# Side-chain replacements in a minibinder for a Streptomyces Mutator protein

The surface that this binder covered on the Mutator protein from Streptomyces was made mostly of strands and loops, with small contributions from helices. It offered aromatic and aliphatic side chains to pack against, interspersed with polar groups able to form hydrogen bonds. The binder was a 92-residue miniprotein that met it with three helices and adjoining loops.

Target sequence: MVLIDPDSRTLLVQGCNPHNRAAGSWWFPLGGGCEAEETLEQAARRELYEEAGIRDVELGPLIWTRSVEHPYMKDQYLYQEEFYFVGHTASPDFGRVAWTAEERQQLLDMRWWSAEELRETQETILPPALPALLPRLISGAYPDHPIALDR

Starting binder sequence: SPLLSPEDSQLLDEMLGKTNKYVDRYKKLTDDELQDLIDIHEDFEKQGKKIVERALKKAKGRFTLAVINVFRVVWGAYQLLEAMKAERKRRQ

This is the structural model for those sequences.
């Protein structure tokens, strides 16, 4: 979910690979997998609460999709499809309320980013299009249909 | 509950350690040293497939960050294996 607060900032989490810390870190929106009896919207709300403790969200439309390939062996790939909703909160306070032990090894930080900070940062931001697209989301200029992101 | 057993986590760390050590050095190994490292990485390939399968089963097929990180380590070890096999063939 691309979550926007009253100060026009978005909430990102910083991740790493605990098995390869030399690969560095990156920032990305909160979210995760959908459970079997869950809509994508229900999954987005549940994960926002589990990861950040935020319940007060005005959920907007699906804005982006992203397809990622993860090779692991000769001609063998894991294909991941990502679905991004826009959301607004009036209550930007958050916590690590439900972080599992596994998440604590992989997640380093979580904070609100302004659009200016995202344009100026040298940190890796995922999806890479997020800094360029965020100002339109802040203004409420949502796409008519979900945009399929190249990266 | 952890995505990986202690044994699987230790094996991934070993895979990464050897990959990082030799990714820029394998061409300088003797033929015997290169073959020994190939044998080790062939075992890493077999065990890496099993680790990936266990991780996906534990995550119930979800593509979490933890699962993706496992894939990246296994892939890196596999890429080095293929590079070493190509070097062995070049030496023939």
């Amino acid at each position: 979910m691309v979550l926007i607060d009253p100060d026009s900032r978005t909430l990102l989490v910083q991740g790493c690979n605990p098995h390869n810390r030399a690969a560095g870190s990156w920032w990305f929106p909160l979210g995760g997998g959908c459970e079997a009896e869950e809509t994508l919207e229900q999954a987005a709300r549940r994960e926002l609460y589990e990861e950040a403790g935020i319940r007060d969200v005005e959920l907007g439309p699906l804005i982006w999709t992203r397809s990622v390939e993860h090779p692991y062996m000769k001609d063998q790939y894991l294909y991941q499809e990502e679905f991004y909703f826009v959301g607004h909160t009036a209550s930007p306070d958050f916590g690590r309320v439900a972080w599992t032990a596994e998440e604590r090894q992989q997640l380093l930080d979580m904070r609100w980013w302004s659009a200016e900070e995202l344009r100026e940062t040298q940190e890796t931001i995922l999806p890479p299009a997020l800094p360029a697209l965020l100002p339109r989301l802040i203004s409420g200029a949502y796409p008519d249909h979900p945009i399929a992101l190249d990266r | 509950s952890p995505l990986l057993s202690p044994e699987d986590s230790q094996l991934l760390d070993e895979m990464l350690g050897k990959t990082n050590k030799y990714v820029d050095r394998y061409k300088k190994l003797t033929d015997d040293e290169l073959q020994d490292l190939i044998d080790i990485h062939e075992d890493f390939e077999k065990q890496g497939k099993k680790i990936v399968e266990r991780a996906l089963k534990k995550a119930k097929g979800r593509f979490t960050l933890a699962v993706i990180n496992v894939f990246r380590v296994v892939w890196g070890a596999y890429q080095l294996l293929e590079a070493m096999k190509a070097e062995r063939k070049r030496r023939q």

All structures and binding outcomes here were computed, and none was measured. Each design made one replacement in the working design, meaning the best sequence up to that point, and was compared with it.

## Leu3Tyr

The predicted effect of Leu3Tyr was reduced target engagement. In the binder's opening loop, Leu3 had rested against target Glu102 and formed a backbone hydrogen bond with it. The tyrosine variant could not be placed reliably on the target, so a poor fit for the larger ring was only a possibility. Leu3 stayed.

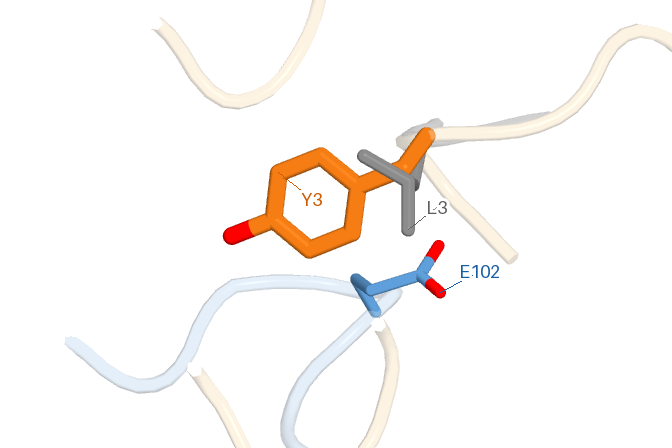
Leu3Tyr overlaid on the earlier design's pose, with the old side chain in gray, the new one in orange and target Glu102 in blue. Each close-up shows one of several predicted models, with close polar atoms joined by dashes; some don't hold up in repeat predictions, and the text doesn't count them.

## Lys49Val

With Lys49Val, the modelled binder appeared to hold the target less tightly. Lys49, in the binder's second helix, had lain against target Met73. No dependable structure emerged for the variant, but lysine's long hydrocarbon stem may have reached the methionine where a short, branched valine could not. Lysine was kept.

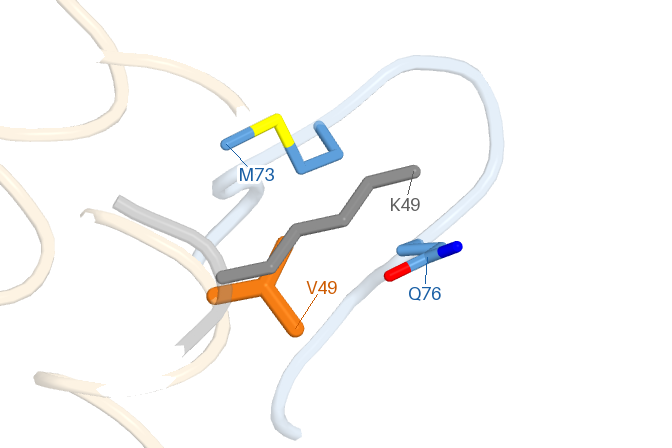
Lys49Val with target Met73 and Gln76.

## Val52Leu

After Val52Leu, the binder was expected to bind more loosely. Val52, also in the second helix, had touched the ring of target Tyr72. The variant's position was uncertain, though moving the side chain's branch point outward may have given a shape less suited to that ring. The replacement was dropped.

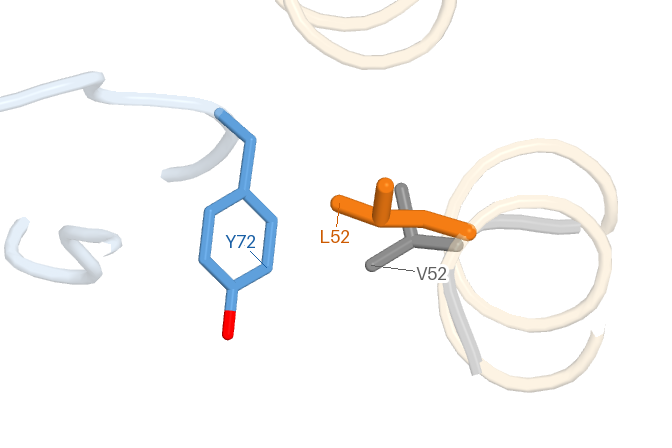
Val52Leu superimposed on the earlier design's pose, beside target Tyr72.

## Tyr78Ala

The prediction for Tyr78Ala was impaired binding. From the binder's third helix, Tyr78 had leaned on target Met73 and Lys74. Alanine probably offered too little surface to cover those long side chains, although there was no trustworthy pose to confirm it. Tyr78 remained.

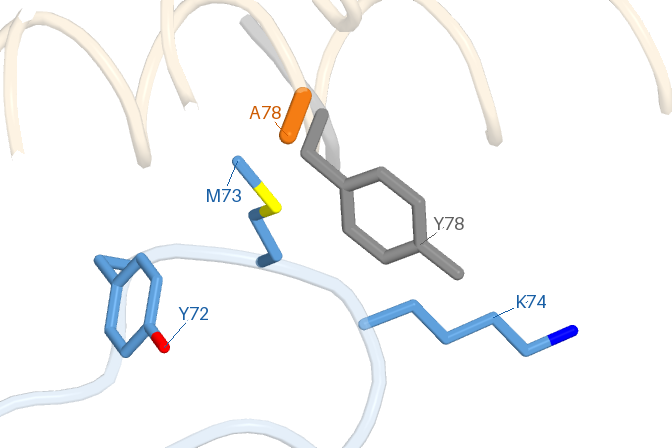
Tyr78Ala with target Tyr72, Met73 and Lys74.

## Leu3Ala

Leu3Ala lowered predicted engagement relative to the working design. Whether the binder's opening loop still met target Glu102 was unclear, because the complex could not be modelled with confidence. With both a larger and a smaller residue faring worse, leucine's size and shape seemed to suit this position. The starting sequence was still the working design.

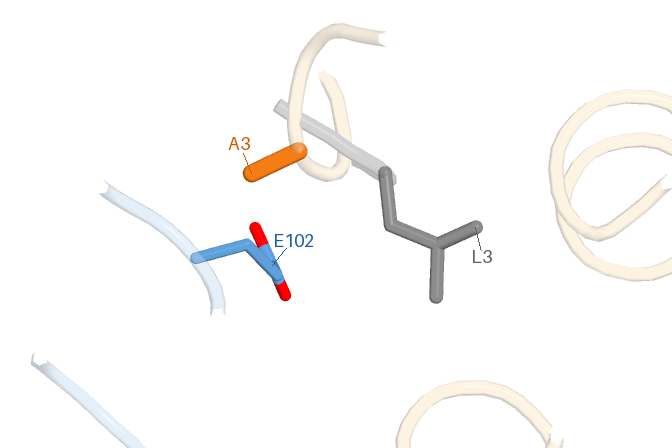
Leu3Ala laid onto the earlier design's pose, near target Glu102.

## Phe63Leu

With Phe63Leu, the binder was predicted to grip the target more tightly. Phe63, in the loop before the binder's third helix, had packed against target Leu78 and Gln80, and leucine kept both partners. Elsewhere, binder Asn69 gained a hydrogen bond to target Gln106, while binder Arg62 lost its salt bridge with target Glu35.

The smaller, more flexible hydrophobic side chain may have let the loop settle more comfortably against the target's strand. Phe63Leu entered the working design.

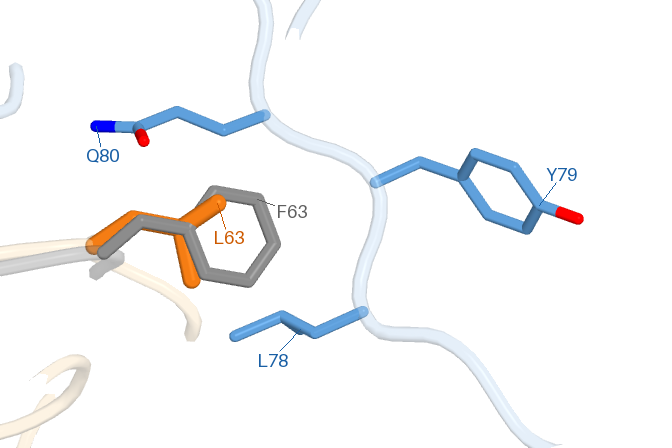
Phe63Leu with target Leu78, Tyr79 and Gln80.

## Trp75Phe

After Trp75Phe, computed binding was far looser. Trp75, in the binder's third helix, had spanned target Pro71, Tyr72 and Met73. Phenylalanine changed the ring's shape and removed its polar NH group, but without a reliable structure, the contacts could not show which mattered. Tryptophan was retained.

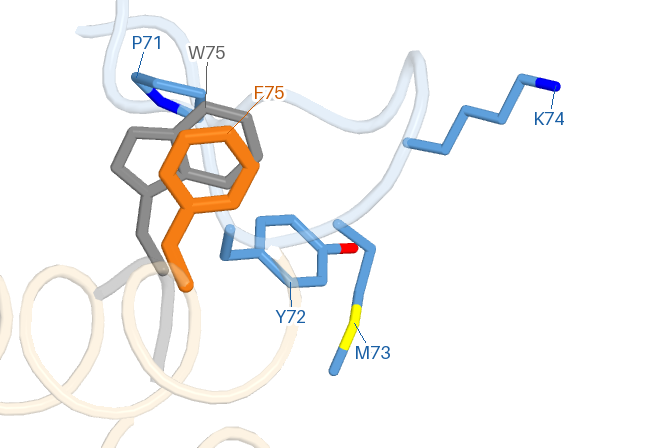
Trp75Phe with target Pro71, Tyr72, Met73 and Lys74.

## Leu16Ala

Modelling of Leu16Ala indicated greatly improved binding. In the working design, Leu16 of the first helix had touched target His19 and Asn20, whereas alanine touched only the asparagine. New contacts appeared elsewhere: binder Leu4 met target His19, binder Asn20 hydrogen-bonded to the target's own Asn20, and binder Phe71 reached target His70.

One interpretation was that leucine had crowded this target loop, and that small, helix-friendly alanine let other residues approach. Leu16Ala was carried forward alongside Phe63Leu.

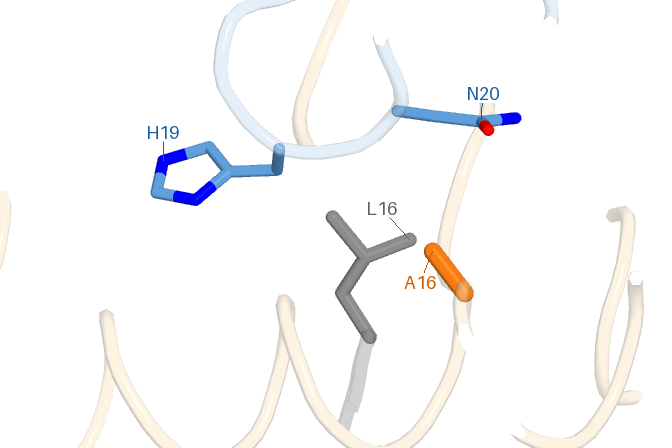
Leu16Ala with target His19 and Asn20.

## Val52Ile

Val52Ile left predicted engagement comparable to that of the working design. Isoleucine preserved the second helix's contact with target Tyr72, although binder Leu56 parted from target Leu78 and binder Phe71 from target His70. Unlike leucine, isoleucine shares valine's branching next to the backbone, which may explain the tolerance, though the two were tried in different working designs. With no clear gain, Val52 stayed.

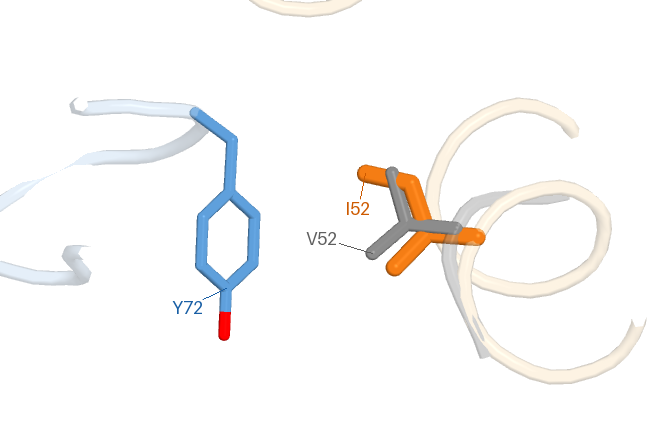
Val52Ile beside target Tyr72.

## Asn20Thr

With Asn20Thr, the binder appeared less tightly bound in the prediction. Asn20 of its first helix had hydrogen-bonded to target Asn20, while threonine only grazed that residue and target Ala22. Threonine can form hydrogen bonds too, but its shorter side chain probably could not bridge the gap. The asparagine was kept.

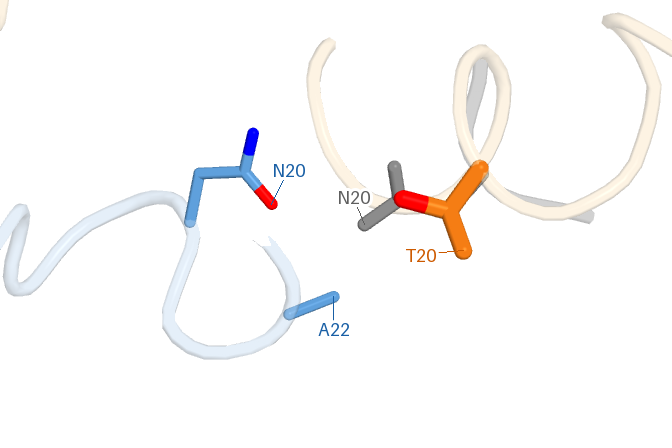
Binder Asn20Thr with target Asn20 and Ala22.

## Trp75His

After Trp75His, the binder was expected to bind about as before. Histidine kept the third helix's contacts with target Pro71 and Tyr72 but gave up Met73, which binder Val74 now touched.

Ring size alone therefore could not explain the phenylalanine result. The ring NH shared by histidine and tryptophan may have helped, as may the Val74 contact or the intervening Leu16Ala replacement. The working design retained Trp75.

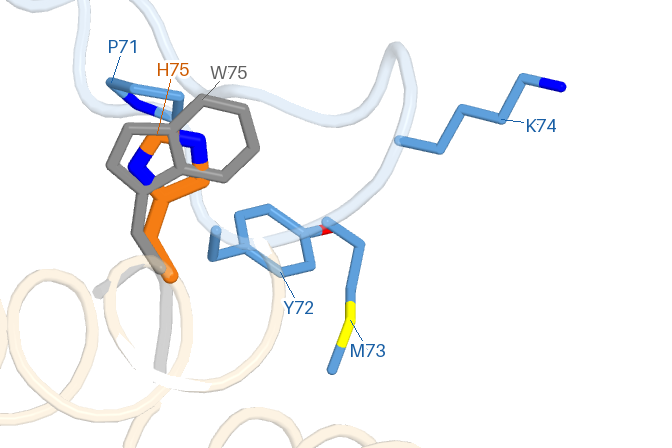
Trp75His with target Pro71, Tyr72, Met73 and Lys74.

## Phe71Trp

The calculation for Phe71Trp pointed to impaired binding. Phe71, in the binder's third helix, had nestled among target His70, Tyr72 and Leu78. Tryptophan kept those partners, added packing against target Pro71 and hydrogen-bonded to its backbone. Binder Val73 also met target His19.

However, binder Leu56 lost target Leu78, and binder Leu63 lost a backbone hydrogen bond to target Gln80. The larger ring may have made its local gains by unseating the neighboring patch. Phe71 remained.

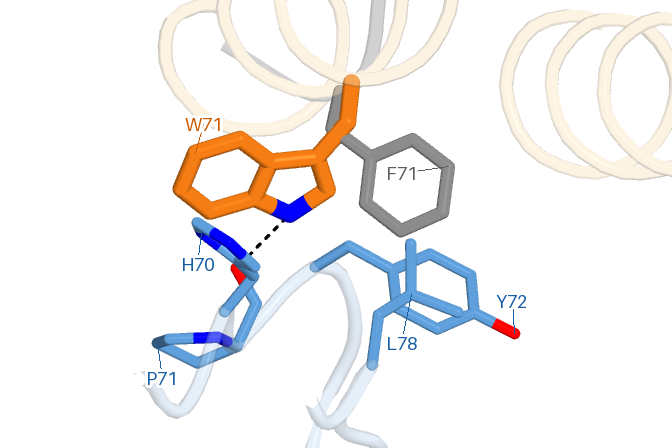
Phe71Trp with target His70, Pro71, Tyr72 and Leu78.

## Ile68Arg

Ile68Arg sharply reduced predicted engagement. Ile68, in the binder's third helix, had sat against target His70. Arginine held that contact and added a salt bridge to target Glu82. Binder Ala66 gained a backbone hydrogen bond to target Gln106 but lost its packing against target Glu102. Binder Leu56 again left target Leu78, and Leu63 lost its backbone hydrogen bond to target Gln80.

The salt bridge probably could not repay the cost of fitting a long, charged side chain into the interface and partly stripping it of water. Isoleucine stayed.

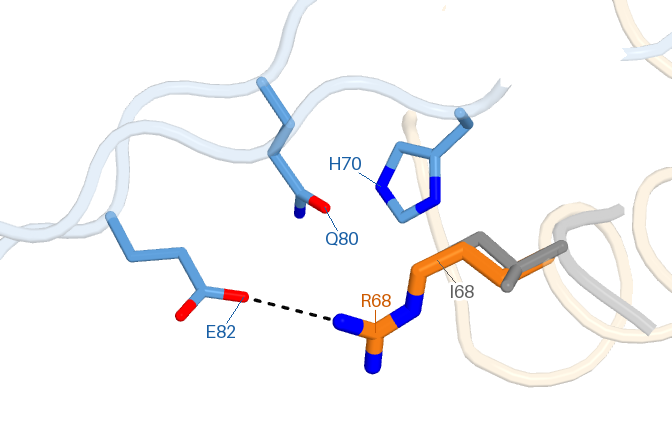
Ile68Arg with target His70, Gln80 and Glu82.

## Leu4Phe

With Leu4Phe, the modelled hold on the target was weaker. Leu4, in the binder's opening loop, had packed against target His19, which phenylalanine scarcely reached. The backbone hydrogen bond between binder Leu63 and target Gln80 also disappeared. The rigid ring seemed less able than leucine to tuck in beside the histidine, and it was not adopted.

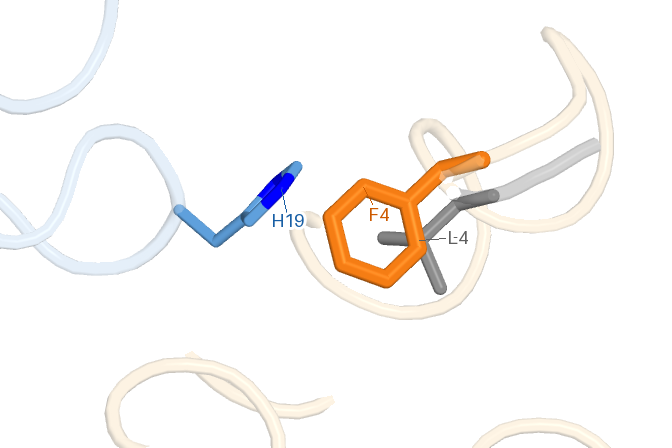
Leu4Phe beside target His19.

## Leu12Gly

After Leu12Gly, the binder was predicted to bind much more loosely. Leu12 had contacted target His19 from the first helix. The variant gave no credible bound arrangement, but glycine removed the packing side chain and may also have destabilized the helix. Leu12 was retained.

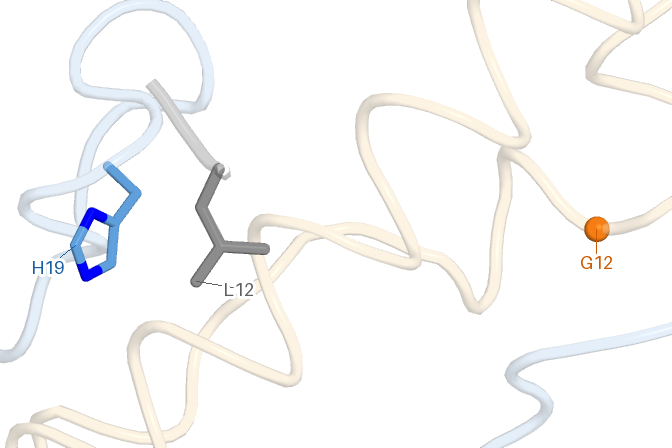
Leu12Gly overlaid on the earlier design's pose, beside target His19.

## The complex with Phe63Leu and Leu16Ala

The best design overall carried Phe63Leu and Leu16Ala. It ranked far above the start in predicted binding, and its interface was modelled with confidence.

Its sequence: SPLLSPEDSQLLDEMAGKTNKYVDRYKKLTDDELQDLIDIHEDFEKQGKKIVERALKKAKGRLTLAVINVFRVVWGAYQLLEAMKAERKRRQ

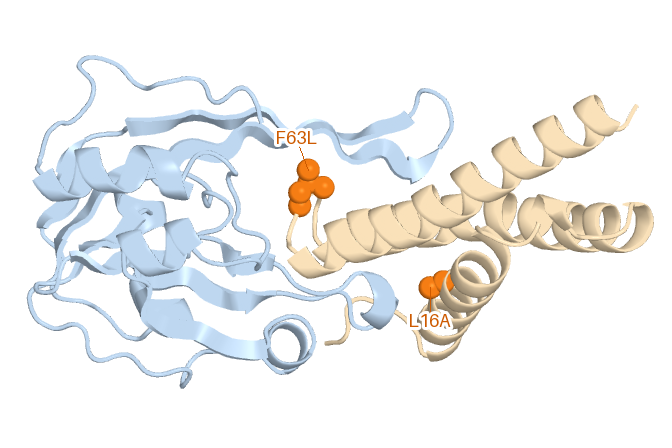
The whole complex, with the target in pale blue, the binder in pale orange and the side chains from Leu16Ala and Phe63Leu as orange spheres.

## What this target wanted from a binder

Around the target's His19 and Asn20 loop, the predictions favored leucines at binder positions 4 and 12, a small alanine at 16 and a hydrogen-bonding asparagine at 20. Beside target Glu102, they preferred leucine at binder position 3 to tyrosine or alanine. Binder Asp13 and Asn69 supplied further hydrogen bonds but were never varied.

Along the target's stretch from His70 to Gln80, the predictions favored closely fitted packing. On the binder, that meant a long lysine at 49, valine or isoleucine at 52, leucine at 63, isoleucine at 68, phenylalanine at 71, tryptophan or histidine at 75 and tyrosine at 78.

The replacements they most strongly disfavored were glycine at 12, arginine at 68 and phenylalanine at 75. Extra bulk at 4, 16, 63 or 71 also carried a cost. Overall, the predictions favored side chains that let both patches stay seated together, even over alternatives that added a hydrogen bond or salt bridge of their own.